# Editing a minibinder against a DUF2442 domain-containing protein

The target is a DUF2442 domain-containing protein from Spirosomataceae.

Target sequence: MTFPAITSVGGLGKYKLYITFADGVEGEVDLKHLADRGVFKIWEEQDIFDKVYIDPDTKSIAWNEQIDLCPDTFYLELRKMTFQEWQQQTNSYAYH

Starting binder sequence: MKVFRYKRKVRGKELNILAILEGDTIILYLFKGNNWVRLILKKEGNKIVSAPVSFSEYDLGSKEERKELAKEYIEEIKDIIEELLKQ

Computed backbone of the complex, before any changes:
């Protein structure tokens, strides 16, 4: 079992995103804690936070060629799961 | 879909490796506990597509930083990648 693919992402302003996944999981995530850190300062400096998109190659959440985030993190956040809980479920049924 | 698991010492740390093969895509999670890096490899003449390195929300690096880290991981586990490409 893999993480469900992200199917849509939209900016809600105030460093919040609404994200949907292929299995029906959806919700709001808050990225305000990143807005004053490193490369993410570009969100405010260039007013691009709400111009978020899904990178067609990696299926990541992206703002430009320099900034993206892994959607699996937000899937886990919305499911209130740890990575350990998720990866342990993946092993039980696959061989070879 | 096929799933393989390995343990390897990578960059001085013993990490678990979860490999998920789905069509022409190999997804690798190199992890210890709840800290992980995801690599996405496409099987098109061994073309590699790096996923962002994500340990936690605090440690989300830039796209360039994650690409450089992914190159290091790929070199450290190239024997595993070669075996997976034969699957």
């Amino acid at each position: 079992m893999t993480f469900p693919a992200i199917t849509s992402v939209g900016g809600l302003g105030k460093y919040k995103l609404y994200i949907t996944f292929a299995d029906g999981v959806e919700g709001e995530v808050d990225l305000k804690h990143l807005a004053d850190r490193g490369v993410f300062k570009i969100w405010e400096e260039q007013d691009i936070f709400d111009k978020v998109y899904i990178d067609p190659d990696t299926k990541s959440i992206a703002w430009n060629e320099q900034i993206d985030l892994c959607p699996d993190t937000f899937y886990l956040e919305l499911r209130k799961m740890t990575f350990q809980e998720w990866q342990q479920q993946t092993n039980s049924y696959a061989y070879h | 879909m096929k799933v393989f698991r390995y343990k390897r010492k990578v960059r001085g740390k013993e990490l678990n490796i979860l490999a998920i093969l789905e069509g022409d895509t190999i997804i690798l999670y190199l992890f210890k506990g709840n800290n992980w890096v995801r690599l996405i490899l496409k099987k098109e003449g061994n073309k590699i597509v790096s996923a962002p390195v994500s340990f936690s929300e605090y440690d989300l690096g830039s796209k360039e930083e994650r690409k450089e880290l992914a190159k290091e991981y790929i070199e450290e586990i190239k024997d595993i990648i070669e075996e997976l490409l034969k699957q």

All structures and binding outcomes described here are computed, not measured.

## 1. R5L+N34Y

Carrying R5L+N34Y, the binder is predicted to bind far more weakly than the starting design, which remains the baseline. Binder Arg5 hydrogen-bonds to target Gln87 and Asn91, and binder Asn34 to the backbone of target Phe83 and Gln84. Both replacements offer only packing, and two binder contacts with target Trp86 also disappear. Either edit could be responsible.

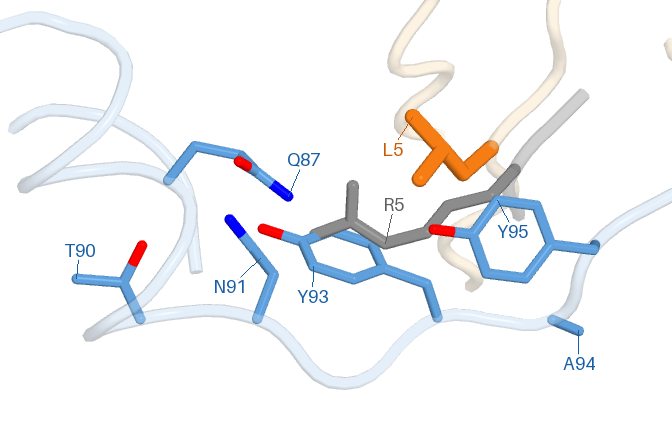
R5L near target Gln87, Asn91 and Tyr93, with the old side chain gray, the new one orange and target residues blue. Each close-up shows one of several predicted models, with close polar atoms joined by dashes; some don't hold up in repeat predictions, and the text doesn't count them.

## 2. R11Q+L60D

For R11Q+L60D, the predicted verdict is neutral, and neither edit is kept. Binder loop position 11 has no lasting target contact. Binder Leu60 rests against target Phe40, whereas aspartate only grazes that region, suggesting that this hydrophobic contact is dispensable.

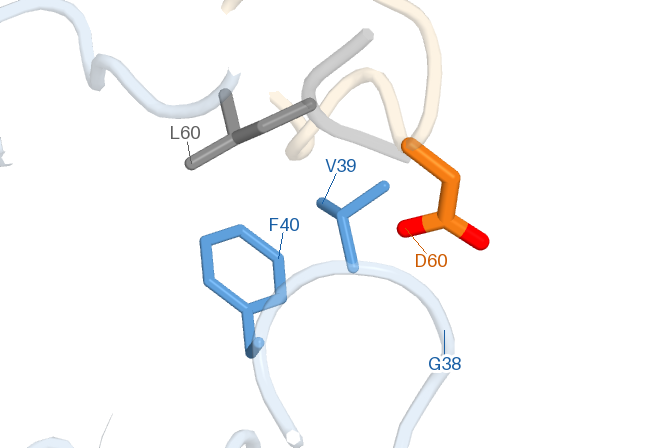
L60D beside target Gly38, Val39 and Phe40, with the old binder superimposed on the new pose.

## 3. R38V+P52E

With R38V+P52E introduced, predicted affinity falls, and the baseline stands. Arg38, on the binder's fourth strand, forms a salt bridge with target Asp72 that valine cannot make, and binder Tyr29 also loses its hydrogen bond to that aspartate. Binder Glu52 only brushes target Thr58. Stripping the carboxylate of its partners is a plausible cause, though the edits are not separated.

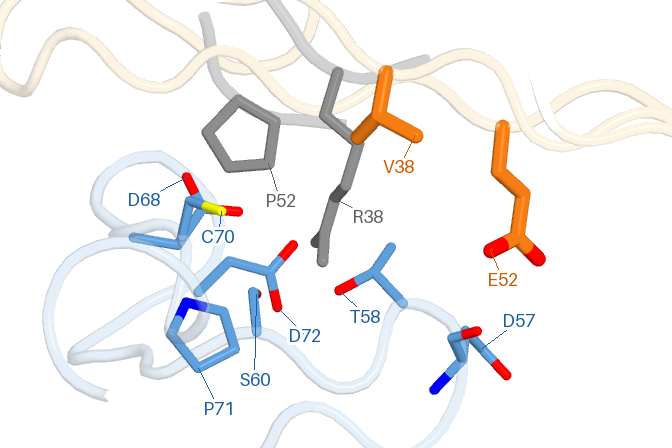
R38V+P52E near target Thr58, Cys70 and Asp72.

## 4. W36F+G45N

Carrying W36F+G45N, the binder is predicted to bind more strongly and becomes the baseline. On the binder's fourth strand, Phe36 keeps tryptophan's contacts with target Thr73 and Phe83 while exchanging target Leu76 for Cys70. The smaller ring may fit this surface better, although binder Asn45, in a loop without stable target contacts, could contribute indirectly.

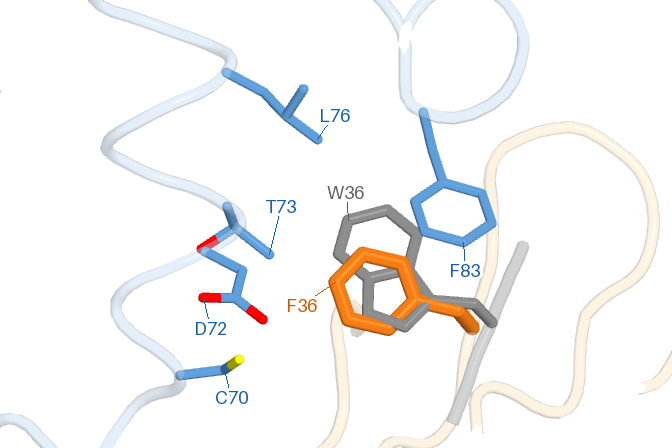
W36F among target Cys70, Thr73, Leu76 and Phe83.

## 5. F36V+R66Q

For F36V+R66Q, the predicted verdict is a large loss, and both edits are discarded. They remove the aromatic ring of binder Phe36 and the charge through which binder Arg66 pairs with target Asp68. The variant cannot be placed reliably on the target, so its contacts offer no explanation.

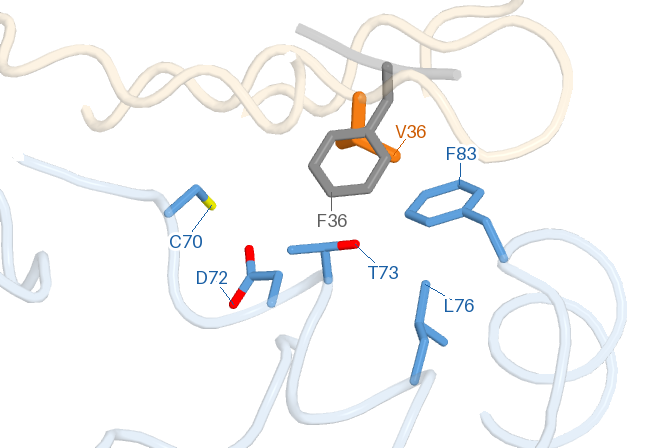
F36V with target Cys70, Thr73 and Phe83.

## 6. V3L+Y58F

With V3L+Y58F introduced, predicted affinity falls, leaving the baseline unchanged. Position 3, on the binder's first strand, switches from target Thr90 to Tyr93. Binder loop residue Phe58 retains target Leu34 and adds Leu69 and Phe74. The extra hydrophobic packing looks favorable, so the contacts do not readily explain the loss.

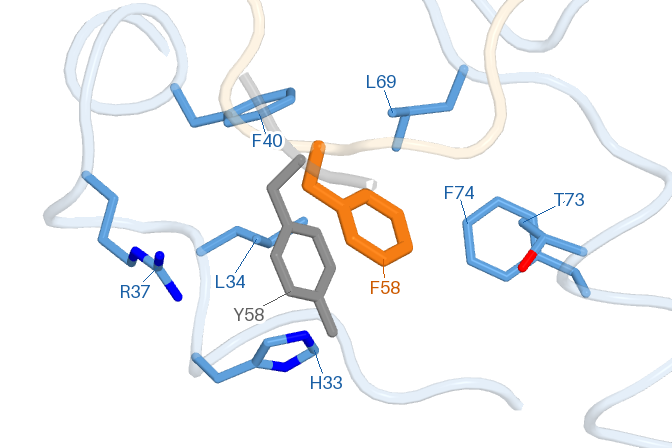
Y58F near target Leu34, Leu69 and Phe74.

## 7. E22K+D59K

Carrying E22K+D59K, the binder is expected to bind much like the baseline, which stays. Binder Glu22 and its replacement both skim target Thr2, while binder position 59 loses marginal contact with target Arg37 and Gly38. Neither original carboxylate forms a salt bridge with the target, which may explain why charge reversal is tolerated.

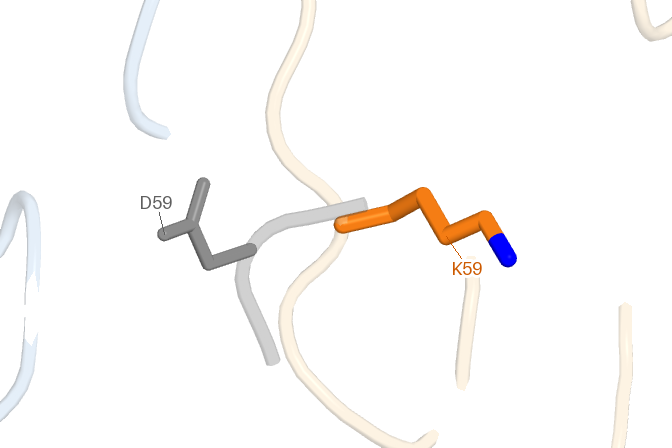
D59K, with the old binder overlaid on the new pose and no target residue near enough to draw.

## 8. I20A+K63M+R66P

For I20A+K63M+R66P, the predicted verdict is a loss, and none is kept. Binder Ala20 no longer reaches target Thr2. In the binder's helix, Lys63 gives up target Glu65 and Gln66, and Arg66 its salt bridge. The binder shifts, breaking the hydrogen bonds from its Arg5 to target Gln87. Proline may disturb the helix, but its effect is not isolated.

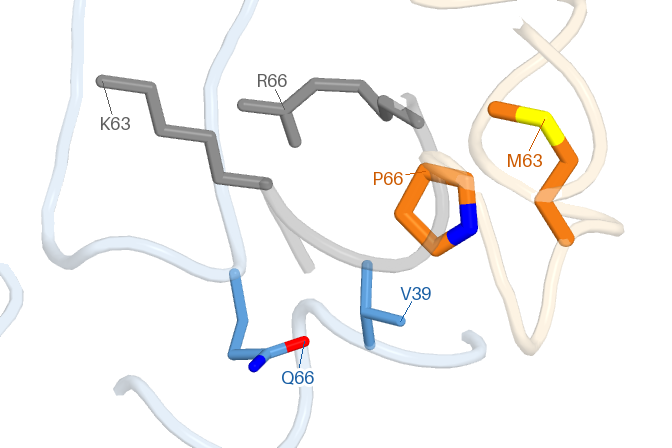
K63M+R66P near target Val39 and Gln66, with the old binder superimposed on the new pose.

## 9. Y29F+K63E

With Y29F+K63E introduced, predicted affinity falls, so the baseline holds. On the binder's third strand, Phe29 preserves packing against target Phe3, Phe83 and Trp86 but lacks the hydroxyl that bonds to target Asp72. Binder Glu63 largely withdraws from target Glu65 and Gln66. The missing hydrogen bond, repulsion between glutamates, or both may be responsible.

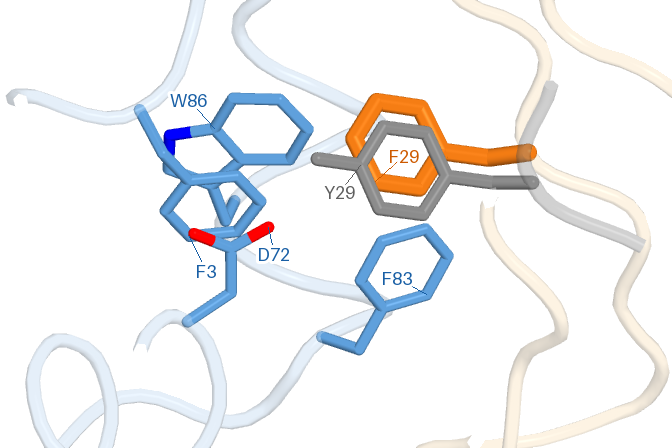
Y29F among target Phe3, Asp72, Phe83 and Trp86.

## 10. E22D+R66V

Carrying E22D+R66V, the binder is predicted to bind about as well as the baseline, which is retained. Neither new residue holds a target contact. The salt bridge from binder Arg66 to target Asp68 thus appears expendable, which points toward F36V as the likelier cause of the loss in trial 5.

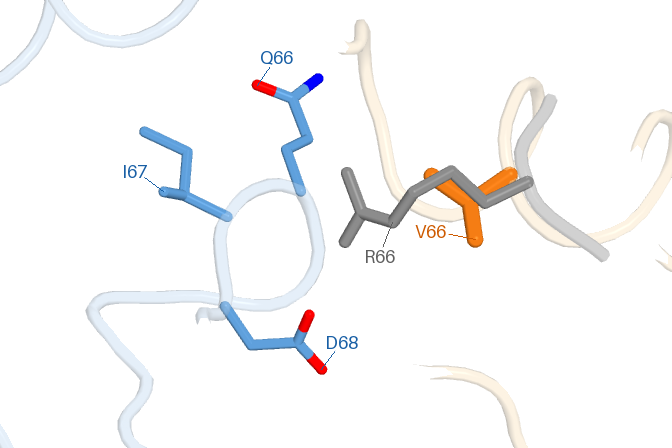
R66V beside target Gln66, Ile67 and Asp68.

## 11. E22F+N34Y

For E22F+N34Y, the predicted verdict is a large loss, and the pair is dropped. No dependable bound arrangement emerges. Binder position 22 has tolerated other replacements, whereas N34Y now features in two severe losses. Tyrosine probably cannot reproduce the hydrogen bonds from the compact amide of binder Asn34 to the start of the target helix at Phe83.

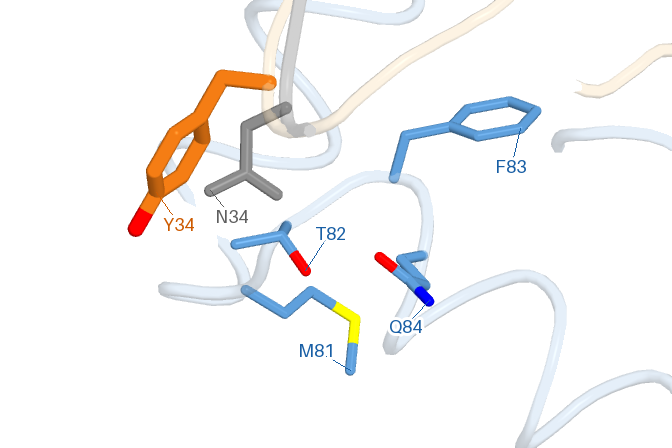
N34Y near target Thr82, Phe83 and Gln84.

## 12. Y58P+L60D+G61L

With Y58P+L60D+G61L introduced, predicted affinity rises, and all three edits enter the baseline. In this binder loop, Pro58 nestles against target Leu34, Phe40 and Leu69, Asp60 meets target Val39, and Leu61 brushes target Glu65 and Gln66. Proline may both cover the hydrophobic patch and stiffen the loop, but no edit can be credited alone. The gain comes despite binder Arg66 losing its salt bridge.

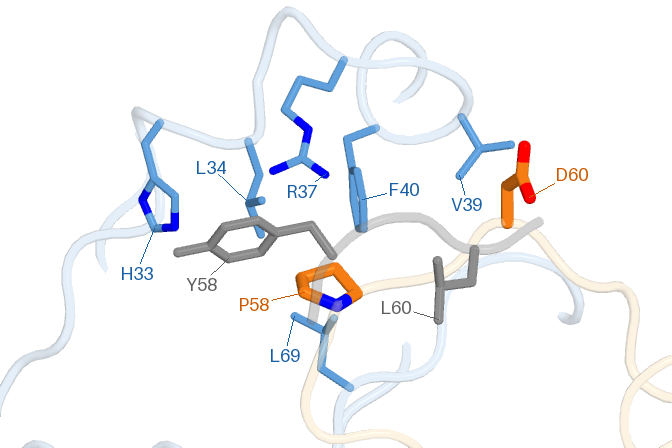
Y58P+L60D beside target Leu34, Val39, Phe40 and Leu69.

## 13. R5Q+F31T

Carrying R5Q+F31T, the binder is predicted to bind far more weakly, and the baseline stands. Binder Gln5 still hydrogen-bonds to target Gln87 but loses arginine's bonds to the backbone of target Gln87 and Thr90. Binder Thr31 touches target Phe83 without reaching Gln87. Both shorter side chains plausibly loosen the hold on this target helix.

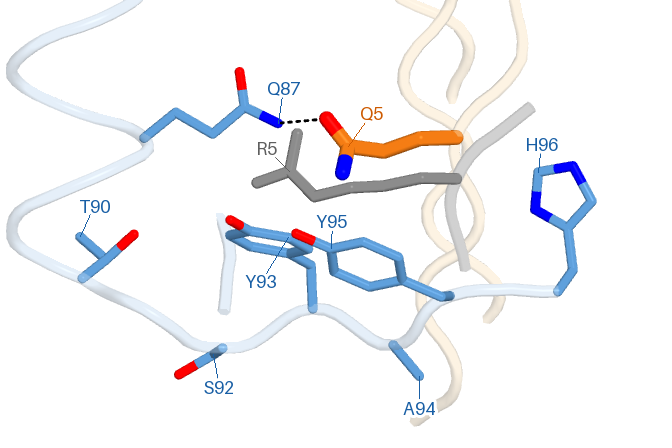
R5Q near target Gln87, Thr90 and Tyr93.

## 14. R5Q+R66V

For R5Q+R66V, the predicted verdict is a large loss, and neither is adopted. The same backbone bonds vanish, binder Asn34 again loses its bond to target Gln84, and binder Val66 makes no lasting contact. Because R66V is tolerated in trial 10, albeit on an earlier baseline, the likelier cause is losing the reach and multiple hydrogen-bond donors of binder Arg5.

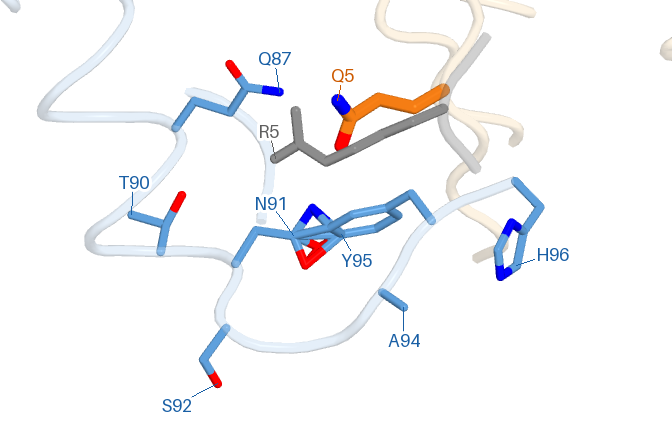
R5Q near target Gln87, Thr90 and Asn91.

## 15. F4L+E83H

With F4L+E83H introduced, predicted affinity holds steady, and the baseline is unchanged. Binder Phe4 only grazes target His96, a contact leucine drops, and position 83 in the binder's helix engages the target in neither form. Both positions appear peripheral.

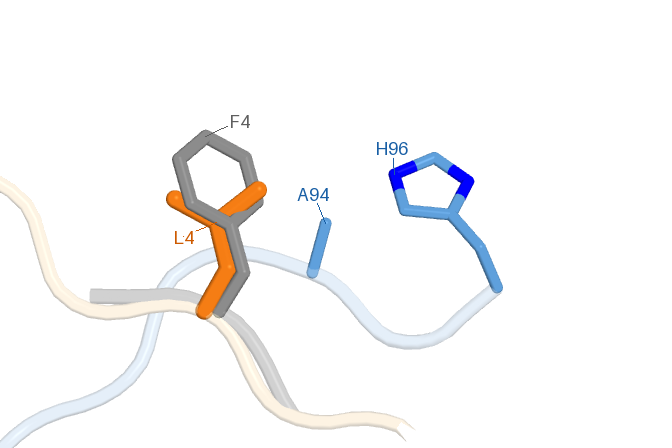
F4L beside target Ala94 and His96.

## 16. Y6S+N34G+P58I

Carrying Y6S+N34G+P58I, the binder is predicted to bind far more weakly and is set aside. Binder Gly34 lacks the amide that bonds to the backbone of target Gln84, and binder Ile58 leaves the hydrophobic patch, merely skimming target Arg37. Binder position 6 has no persistent contact either way. Two separate anchors seem to weaken together, in unknown proportions.

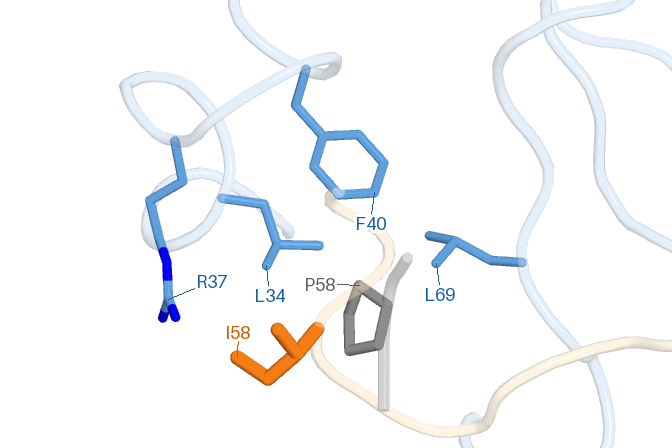
P58I with target Leu34, Arg37, Phe40 and Leu69.

## 17. F31Y+S62T

For F31Y+S62T, the predicted verdict is a gain, and both edits are kept. On the binder's third strand, Tyr31 preserves the ring's packing against target Phe83 and Gln87 and adds a hydrogen bond to Gln87. Binder Thr62 only brushes target Gln66. The new hydroxyl is an attractive explanation, but binder Ser54 also gains a hydrogen bond to target Asp68, and the edits are not separated.

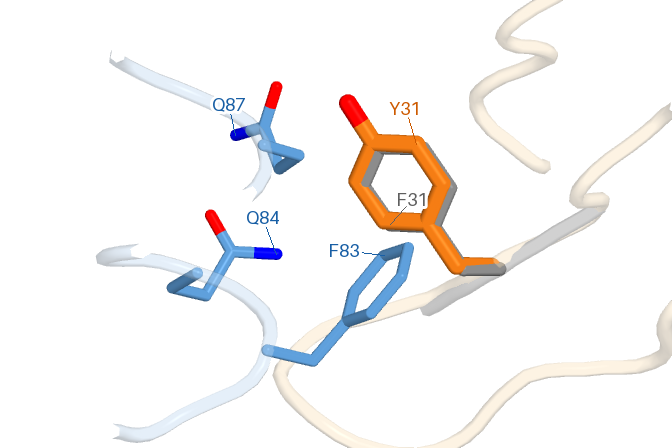
F31Y beside target Phe83, Gln84 and Gln87.

## What the target wants from a binder

The best design carries F31Y+W36F+G45N+Y58P+L60D+G61L+S62T. It is predicted to bind far better than the starting design, through a confidently modelled interface.

Final binder sequence: MKVFRYKRKVRGKELNILAILEGDTIILYLYKGNNFVRLILKKENNKIVSAPVSFSEPDDLTKEERKELAKEYIEEIKDIIEELLKQ

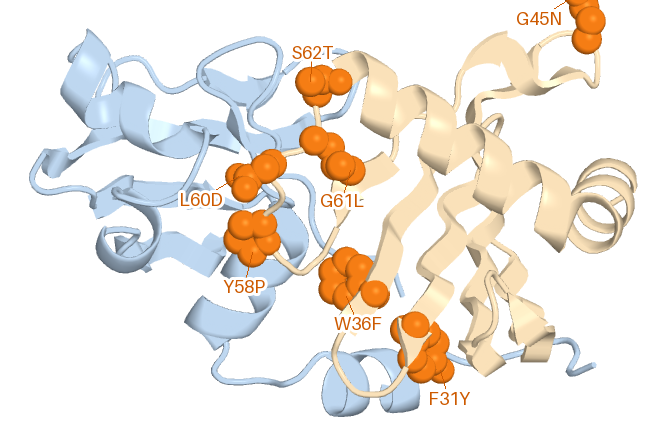
The whole final complex, with the target pale blue, the binder pale orange and side chains that differ from the start as orange spheres.

Since every trial combines edits, preferences at single positions remain inferences. The predictions chiefly favor a firm hold on the target segment from Phe83 to Thr90. On the binder, this means arginine at 5 and asparagine at 34 to hydrogen-bond with the target backbone, tyrosine at 31 to combine packing with a hydrogen bond, and phenylalanine at 36. They also favor binder Tyr29 and Arg38 as partners for target Asp72, and a binder loop with Pro58 against target Leu34, Phe40 and Leu69.

The predictions disfavor shortening binder Arg5, replacing binder Asn34 with a bulky ring or glycine, trading the binder's aromatic rings at 31 and 36 for small branched side chains, and depriving target Asp72 of its partners. Binder positions 4, 11, 22, 59, 60, 66 and 83 each tolerate at least one replacement, even where a salt bridge or hydrophobic contact is given up.